# Side-chain variants of a minibinder against phytanoyl-CoA dioxygenase

This site on phytanoyl-CoA dioxygenase from Obtectomera poses a mixed chemical problem. An exposed strand edge offers backbone hydrogen bonds, while the neighbouring helical surface intersperses nonpolar side chains with charged ones, which are costly to bury unpaired. All structures and binding outcomes here are computed predictions, not assay results.

Target sequence: MMNWSGATKVLPKNCSTGISGYNISPEQFRFYNENGFLVIKGLIDFESLYAYKRQFVAVCNGTVERGQLLTIVREPSLLGKGLKPEDYVNKLHDICYDEVFGRYVEDPRLLHVLSQFIGDEITAVNSMLINKPPGSERHPPHQDLYYFPFRPADKIIAAWTAIDPVTIENGSLFLVPGSHRANTIYPHGNIGIKKKLYHGILNEEQLAPPQRVIHLEMEPGDTVFFHPLIIHGSGPNITNRYRKSMTCHFMNSNCQYIDVRGTVQDGIVREIEAEGRRRGFEVSFEDQWRYKSKQVKGHVRSNL

Starting binder sequence: FILSFKLKDKEDEKRLKKAAKKMFGTESDDIIIKDPEANTEEAGMLAAFFVILAAEKLGISVKSLTIDITLLP

Predicted complex (target, then binder):
Amino acid sequence: MMNWSGATKVLPKNCSTGISGYNISPEQFRFYNENGFLVIKGLIDFESLYAYKRQFVAVCNGTVERGQLLTIVREPSLLGKGLKPEDYVNKLHDICYDEVFGRYVEDPRLLHVLSQFIGDEITAVNSMLINKPPGSERHPPHQDLYYFPFRPADKIIAAWTAIDPVTIENGSLFLVPGSHRANTIYPHGNIGIKKKLYHGILNEEQLAPPQRVIHLEMEPGDTVFFHPLIIHGSGPNITNRYRKSMTCHFMNSNCQYIDVRGTVQDGIVREIEAEGRRRGFEVSFEDQWRYKSKQVKGHVRSNL
Amino acid sequence: FILSFKLKDKEDEKRLKKAAKKMFGTESDDIIIKDPEANTEEAGMLAAFFVILAAEKLGISVKSLTIDITLLP
Repeated sequence: MMNWSGATKVLPKNCSTGISGYNISPEQFRFYNENGFLVIKGLIDFESLYAYKRQFVAVCNGTVERGQLLTIVREPSLLGKGLKPEDYVNKLHDICYDEVFGRYVEDPRLLHVLSQFIGDEITAVNSMLINKPPGSERHPPHQDLYYFPFRPADKIIAAWTAIDPVTIENGSLFLVPGSHRANTIYPHGNIGIKKKLYHGILNEEQLAPPQRVIHLEMEPGDTVFFHPLIIHGSGPNITNRYRKSMTCHFMNSNCQYIDVRGTVQDGIVREIEAEGRRRGFEVSFEDQWRYKSKQVKGHVRSNL
Repeated sequence: FILSFKLKDKEDEKRLKKAAKKMFGTESDDIIIKDPEANTEEAGMLAAFFVILAAEKLGISVKSLTIDITLLP
């Protein structure tokens, strides 16, 4: 175990040992239902977090065989970019098939908590390691369900685990407690930025005013679980440090794909299908999720 | 953005790169999209998805497929 304290006698509490068999109390279920999120402190152990951090650096530097890693996103325009690749790699996508990172979506401690929310047949979708290097911009408020064609919403949940300490200054998650309870997807669109597939809620001033927003400061190993309809985002990273996190959405494997045409999601469906036709593919909105998912509990299979 | 990819099977890599060049209309083995509006992580991820679909259509395994997306400044 690394010594984090240096010249002080107060050691960081980032040496989480993890928690096996964490049972959600009735009070915690009520809190989640009312507020749309729940934080469990120290759920994931430091050794696992350190393994993910080491693997990320090795991937960035090209010192490991990447195998089944699907996508690395690099953003050279980030403030604080340096000569080393880690400084401008924003995130890794679709990590559930990687031998090291995939341990996160299959972690028994995580799956035990998840099963109490969504049942014993669990499929991981949309897995990421987020680096959020210095200079990373604010991620505007949005609802994750806007991007998903599967239902019911109450059988979908995100897990987000801090790898680095998370503070307001380095880009903590922020969210609007209770905003999931309207049981609706609000209009999303380009929020003053003309970029393809980049969306946030159009009425941020009314739906996510500062007085309703909270920020989640977290220690390494802390995990927040949140509802797919909760309005949330992340602040900018104005520090000179990274803010690494592991995240994935999970659904009950029996969730159904639905037709979202003619709903508020019509615009994103049209964007994706039009781009497919331009590239010679007749793809449906739901097809992309077949390649991003893996059943991790119950009947374990790849959905590729 | 710039999208590059590799496969362990180099004959399959050649086949997929040929298909990707035609699909995206590029002269190079890398897919290069200069449209400022498409210079996003999300658009790059969708392009990666189309590379995967092209591989499937060609009967090429994606188990060793690795993809890099680099956003343009």

The 73-residue starting binder pairs its third strand with the target's strand edge and lays its second helix against the helical surface. It serves as the first reference, meaning the best design so far, on which each variant is built.

## Design 1: p.Glu42Thr + p.Met45Phe

In the binder's second helix, Glu42 rests on target Leu197, and Met45 on target Thr71 and His93. Note: these changes are expected to weaken the complex.

Thr42 only grazes target Glu271, while Phe45 adds target Val73. Lost packing at Leu197 and at the nearby target residues Lys194 and Lys196 may outweigh that addition.

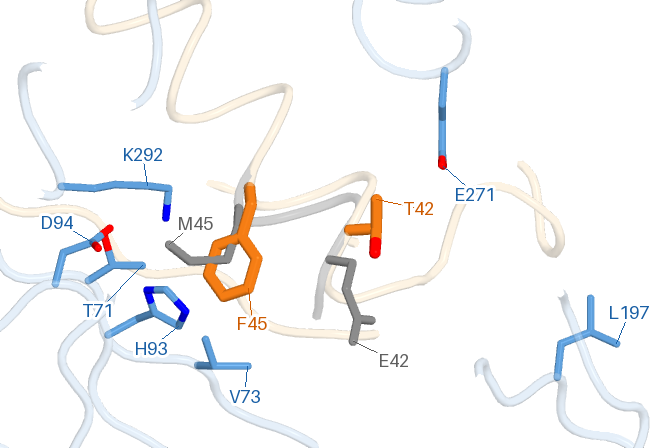
The changes p.Glu42Thr + p.Met45Phe, with old side chains gray, new ones orange, and target residues, including Thr71, Val73, His93 and Leu197, blue. The close-ups each come from a single predicted structure, whose polar contacts are dashed; the description keeps to bonds found in a majority of the models.

## Design 2: p.Glu42Val + p.Ile69His

Binder Glu42 contacts target Leu197, and Ile69, in the third strand, lies against target Thr71. The predicted effect on binding is negative.

Val42 finds no stable partner, and His69 keeps the backbone pairing but loses the Thr71 contact. Strand hydrogen bonds apparently do not make up for reduced side-chain packing.

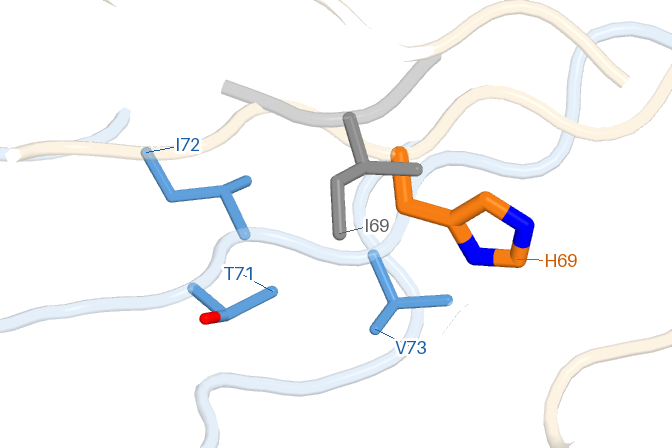
The change p.Ile69His beside target Thr71, Ile72 and Val73.

## Design 3: p.Thr40Ile + p.Phe50Lys

Binder loop residue Thr40 touches target Lys195 and the Lys196 backbone; Phe50, in the second helix, covers target Glu275, Gly276, Arg279 and Phe281. Predicted affinity annotation: decline from the reference.

The binder shifts. Ile40 meets target Lys196 and Leu197, but Lys50 retains only Phe281. A positive charge near Arg279 probably substitutes poorly for the ring.

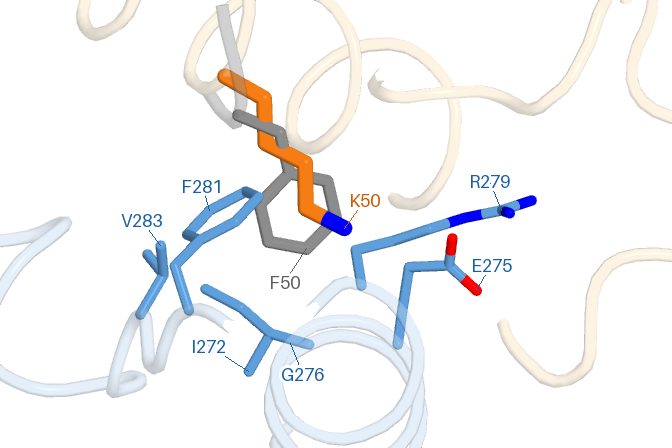
The change p.Phe50Lys with target Glu275, Gly276, Arg279 and Phe281.

## Design 4: p.Phe50Asn + p.Leu71Trp

Binder Phe50 sits over target Gly276, while Leu71, just beyond the third strand, pairs with the target Arg74 backbone and touches Glu75. Note: the pair is expected to weaken the complex greatly.

In a displaced pose, Asn50 merely brushes target Glu282, and Trp71 exchanges its backbone pairing for packing on target Val73 and Pro76. Loosening helix and strand together may explain the severity.

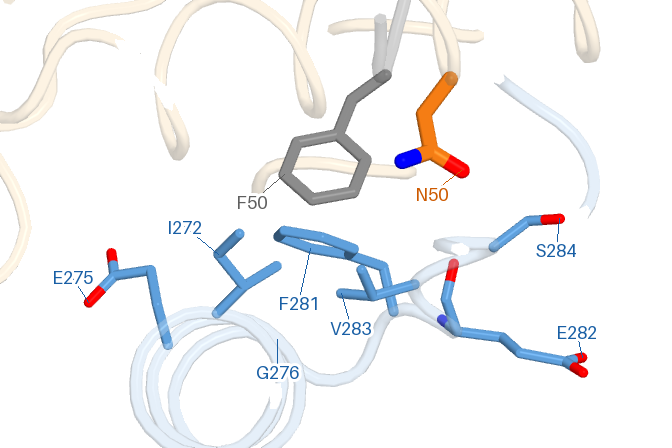
The change p.Phe50Asn with target Gly276, Phe281 and Glu282.

## Design 5: p.Met23Ala + p.Ala54Leu

Met23, in the binder's first helix, leans on target Arg279 and Phe281; Ala54, in the second, scarcely reaches Phe281. The computed effect on binding is roughly neutral, and the reference stands.

Ala23 gives up most of that contact, and Leu54 makes no lasting one. The methionine's packing seems dispensable, unless the leucine compensates indirectly.

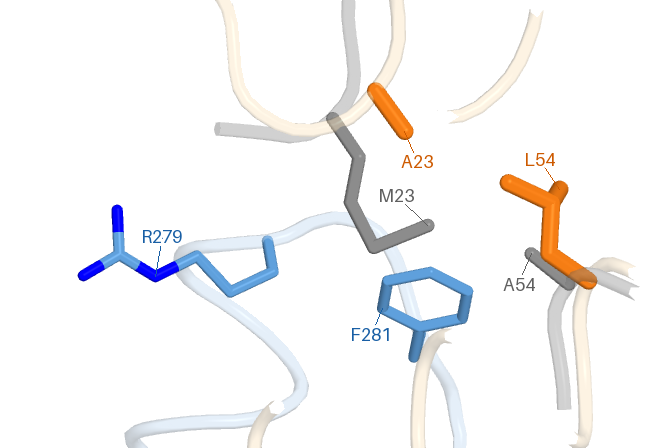
The changes p.Met23Ala + p.Ala54Leu near target Arg279 and Phe281.

## Design 6: p.Leu46Arg + p.Leu53Tyr

Along the binder's second helix, Leu46 touches target Leu197, Ile272 and Glu275, and Leu53 touches target Phe281, Val283 and Tyr291. Predicted affinity annotation: improvement over the reference. Both changes carry forward.

Arg46 still lies against Ile272 and forms salt bridges with target Glu271 and Glu275. Tyr53 keeps Phe281 and Val283 and hydrogen-bonds to the target Glu282 backbone. Each plausibly helps by combining a nonpolar body with a well-matched polar tip, although their contributions are not separated.

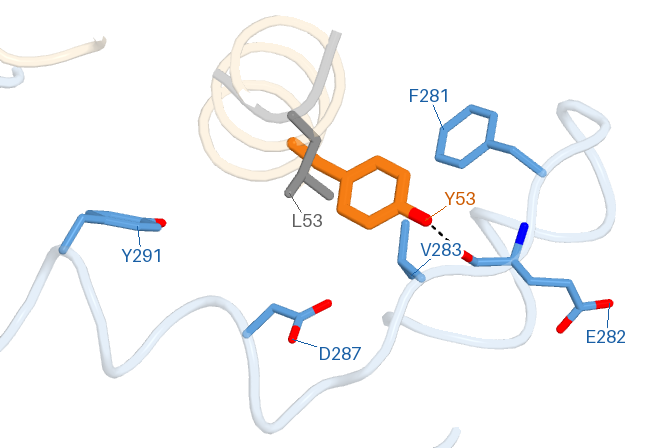
The change p.Leu53Tyr with target Phe281, Glu282 and Val283.

## Design 7: p.Glu56Tyr + p.Thr70Asp

In the new reference, binder helix residue Glu56 forms a salt bridge with target Arg290, and strand residue Thr70 contacts target Arg74 and Pro76. Note: these changes are expected to weaken the complex.

Tyr56 only skims target Tyr291, while Asp70 bridges to Arg74 but leaves Pro76. The new ion pair apparently cannot repay both losses.

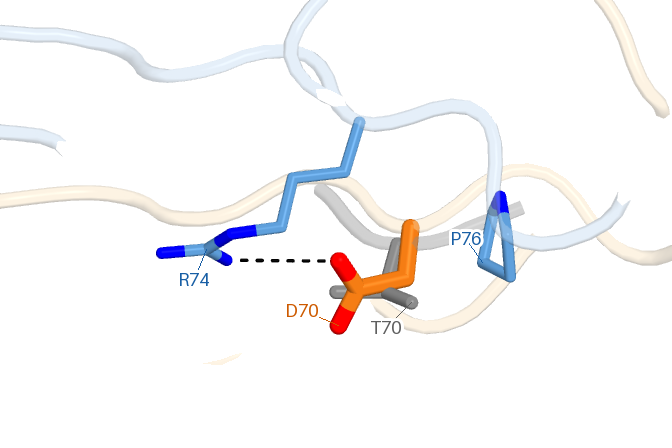
The change p.Thr70Asp beside target Arg74 and Pro76.

## Design 8: p.Phe50Leu + p.Asp68Glu

Binder Phe50 now covers target Ile272, Glu275, Gly276, Arg279 and Val283; strand residue Asp68 touches target Ile72 and bridges to Arg74. The predicted effect on binding is about neutral, so neither change is kept.

Leu50 preserves all that packing except Arg279, and Glu68 preserves the salt bridge. Conserving nonpolar bulk and negative charge, respectively, appears sufficient.

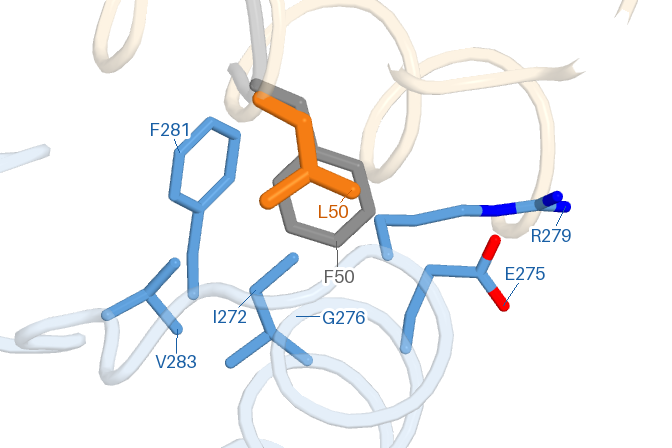
The change p.Phe50Leu with target Ile272, Glu275, Gly276 and Val283.

## Design 9: p.Val62Leu + p.Ile67Tyr

Binder loop residue Val62 hardly reaches target Leu69 and Leu304. Strand residue Ile67 pairs with the target backbone at Leu70 and Ile72 and rests on Thr71. Computed affinity annotation: improvement over the reference. Both changes carry forward.

Leu62 reaches target Tyr291, and Tyr67 keeps the strand contacts while adding a backbone hydrogen bond to target Arg66. Binder Lys8 and Glu56 also gain polar contacts with target Glu65 and Tyr291, respectively. The benefit may reflect better seating overall.

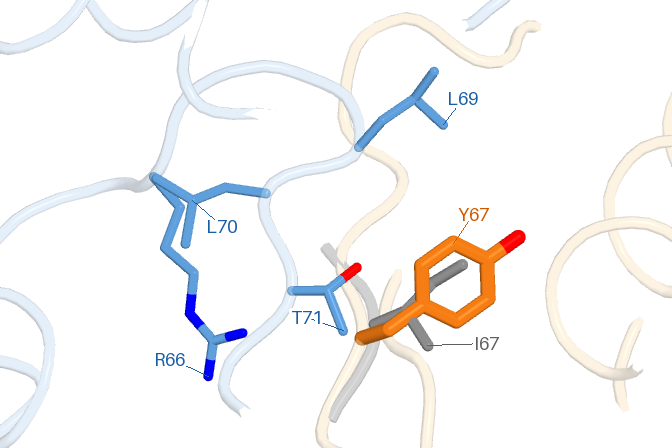
The change p.Ile67Tyr with target Arg66, Leu69, Leu70 and Thr71.

## Design 10: p.Met23Tyr + p.Leu65His

Binder Met23 contacts target Phe281 and Arg279, hydrogen-bonding to the latter through the backbone; loop residue Leu65 holds target Leu69 by backbone and side chain. Note: the pair is expected to weaken the complex substantially.

Tyr23 retains its packing without the hydrogen bond, and His65 retains its hydrogen bond without the packing. Uncovering the nonpolar Leu69 is a plausible cost.

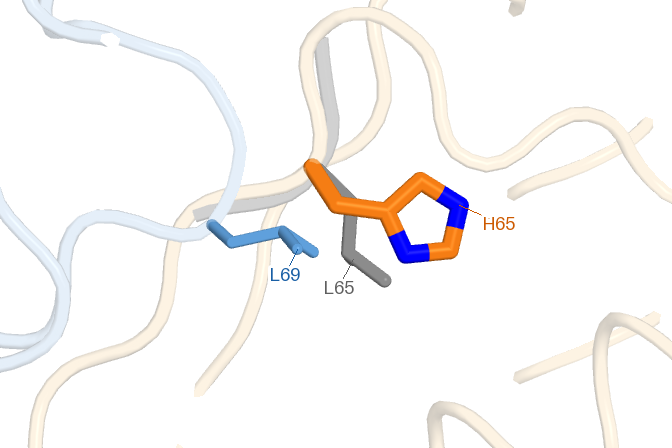
The change p.Leu65His beside target Leu69.

## Design 11: p.Ile52Met + p.Leu65Asn

Binder helix residue Ile52 touches target Leu69 and Tyr291, sharing the former with binder Leu65. The modelled effect on binding is negative.

Met52 keeps both partners, whereas Asn65 keeps only the backbone bond. This again suggests that Leu69 prefers a nonpolar neighbour.

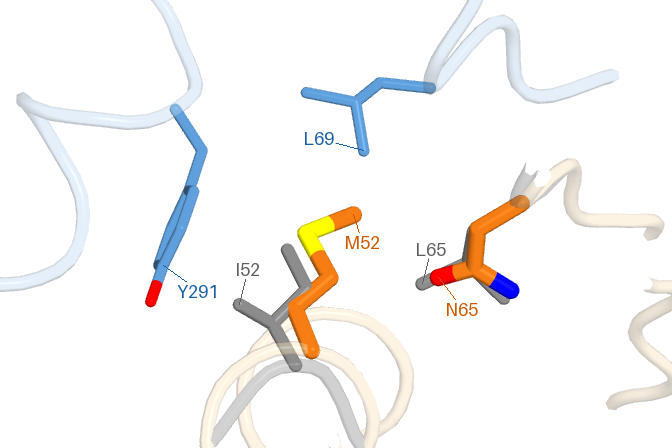
The changes p.Ile52Met + p.Leu65Asn with target Leu69 and Tyr291.

## Design 12: p.Leu62Asn + p.Tyr67Ile

Binder Leu62 rests on target Tyr291, and Tyr67, here returned to its starting identity, lines the target strand. Predicted affinity annotation: no clear departure from the reference, which is retained.

Asn62 hydrogen-bonds to target Gln68 and touches Leu69, while Ile67 reproduces the tyrosine's contacts. The ring thus appears unnecessary, and the asparagine's contacts may replace the leucine's.

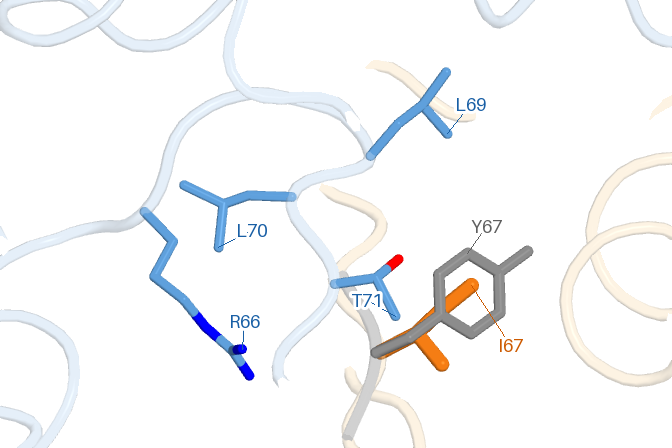
The change p.Tyr67Ile with target Arg66, Leu70 and Thr71.

## Design 13: p.Asp68Ile + p.Thr70Tyr

Binder Asp68 forms salt bridges with target Arg66 and Arg74, and binder Thr70 meets target Arg74 and Pro76. Note: these changes are expected to weaken the complex severely.

The binder cannot be placed reliably, so its new contacts are unknown. Removing the arginines' countercharge, crowding the strand, or both could be responsible.

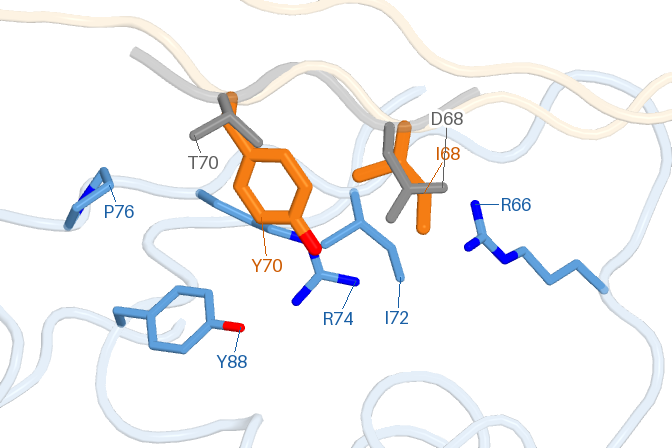
The changes p.Asp68Ile + p.Thr70Tyr, superimposed on the reference pose, with target Arg66, Arg74 and Pro76.

## Design 14: p.Met23Arg + p.Phe50Val

Binder Met23 adjoins target Arg279 and Phe281, and Phe50 spans target Ile272, Glu275, Gly276 and Val283. The predicted effect on binding is strongly negative.

Arg23 keeps the packing but loses the backbone bond and brings like charge beside Arg279. Val50 trades Ile272 and Val283 for Arg279 and Phe281. Repulsion may contribute, as may valine's shorter reach and lower helix propensity compared with the tolerated leucine.

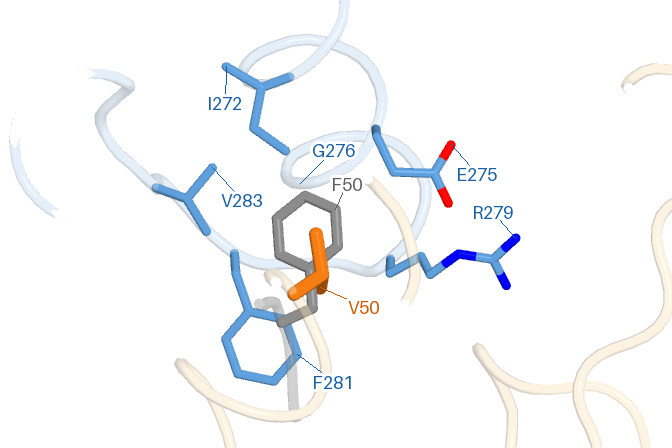
The change p.Phe50Val with target Ile272, Arg279, Phe281 and Val283.

## Design 15: p.Lys63Phe + p.Leu71Arg

Binder loop residue Lys63 grazes target Gln68, while binder Leu71 pairs with the target Arg74 backbone and touches Glu75. Computed affinity annotation: steep decline from the reference.

Phe63 settles on Gln68. Arg71 bridges to Glu75 and contacts target Pro76 but, like tryptophan earlier, forfeits the backbone pairing, which may matter more.

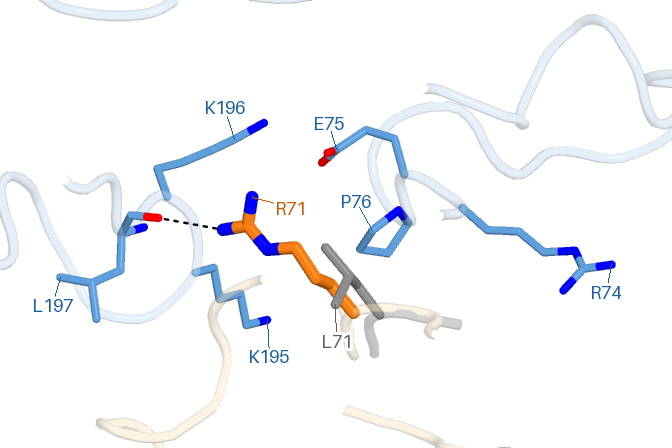
The change p.Leu71Arg with target Arg74, Glu75 and Pro76.

## Design 16: p.Thr66Asp + p.Thr70Asn

In the binder's third strand, Thr66 touches target Arg66, and Thr70 touches target Arg74 and Pro76. Note: the pair is expected to weaken the complex markedly.

Asp66 gains a salt bridge to Arg66, but Asn70 loses Pro76, and binder Leu65 detaches from target Leu69. Both replacements favor strands less than threonine does, which may distort the paired segment.

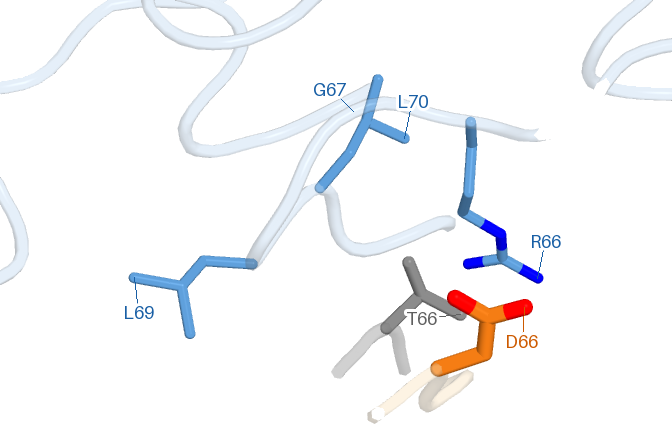
The change p.Thr66Asp with target Arg66, Gly67, Leu69 and Leu70.

## Design 17: p.Glu41Gln + p.Asp68Tyr

Binder helix residue Glu41 bridges to target Lys91 and hydrogen-bonds to His93; binder Asp68 engages target Arg66 and Arg74. The predicted effect on binding is strongly negative.

No dependable pose emerges. Losing both charges is a likely cause, but Asp68 is also replaced in the other unplaceable design, so the share of Glu41 is uncertain.

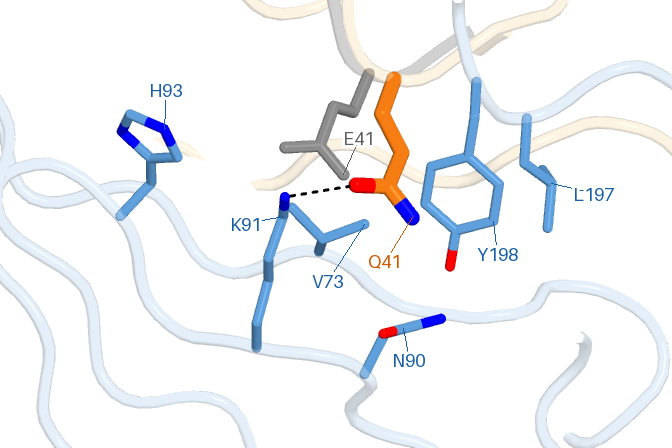
The change p.Glu41Gln with target Val73, Lys91 and His93.

## Overall best: p.Leu46Arg + p.Leu53Tyr + p.Val62Leu + p.Ile67Tyr

Design 9 ranks best, with a confidently modelled interface and predicted binding far better than that of the start.

Final binder sequence: FILSFKLKDKEDEKRLKKAAKKMFGTESDDIIIKDPEANTEEAGMRAAFFVIYAAEKLGISLKSLTYDITLLP

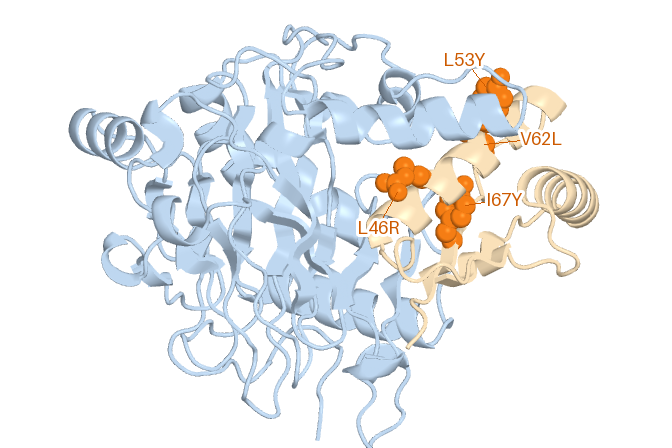
The whole final complex, with the target pale blue, the binder pale orange, and side chains differing from the start as orange spheres.

## What the target wants from a binder

Because the changes come in pairs, preferences at single positions are inferences. The predictions favor intact backbone pairing through binder positions 65, 67, 69 and 71, with aliphatic side chains at 65, 69 and 71 and threonines at 66 and 70. They favor an acid at 68, facing target Arg66 and Arg74, and possibly at 41, facing target Lys91. Binder positions 62 and 67 allow some latitude.

On the binder's second helix, they favor phenylalanine or leucine at 50, together with Arg46 beside target Glu271 and Tyr53 against target Phe281 and Val283. Binder Met45, Phe49 and Ile52 supply further packing, and Glu56 pairs with target Arg290.

The predictions disfavor polar or short side chains at binder position 50, polar ones at 65, loss of the charge at 68, and salt bridges gained at the expense of backbone pairing.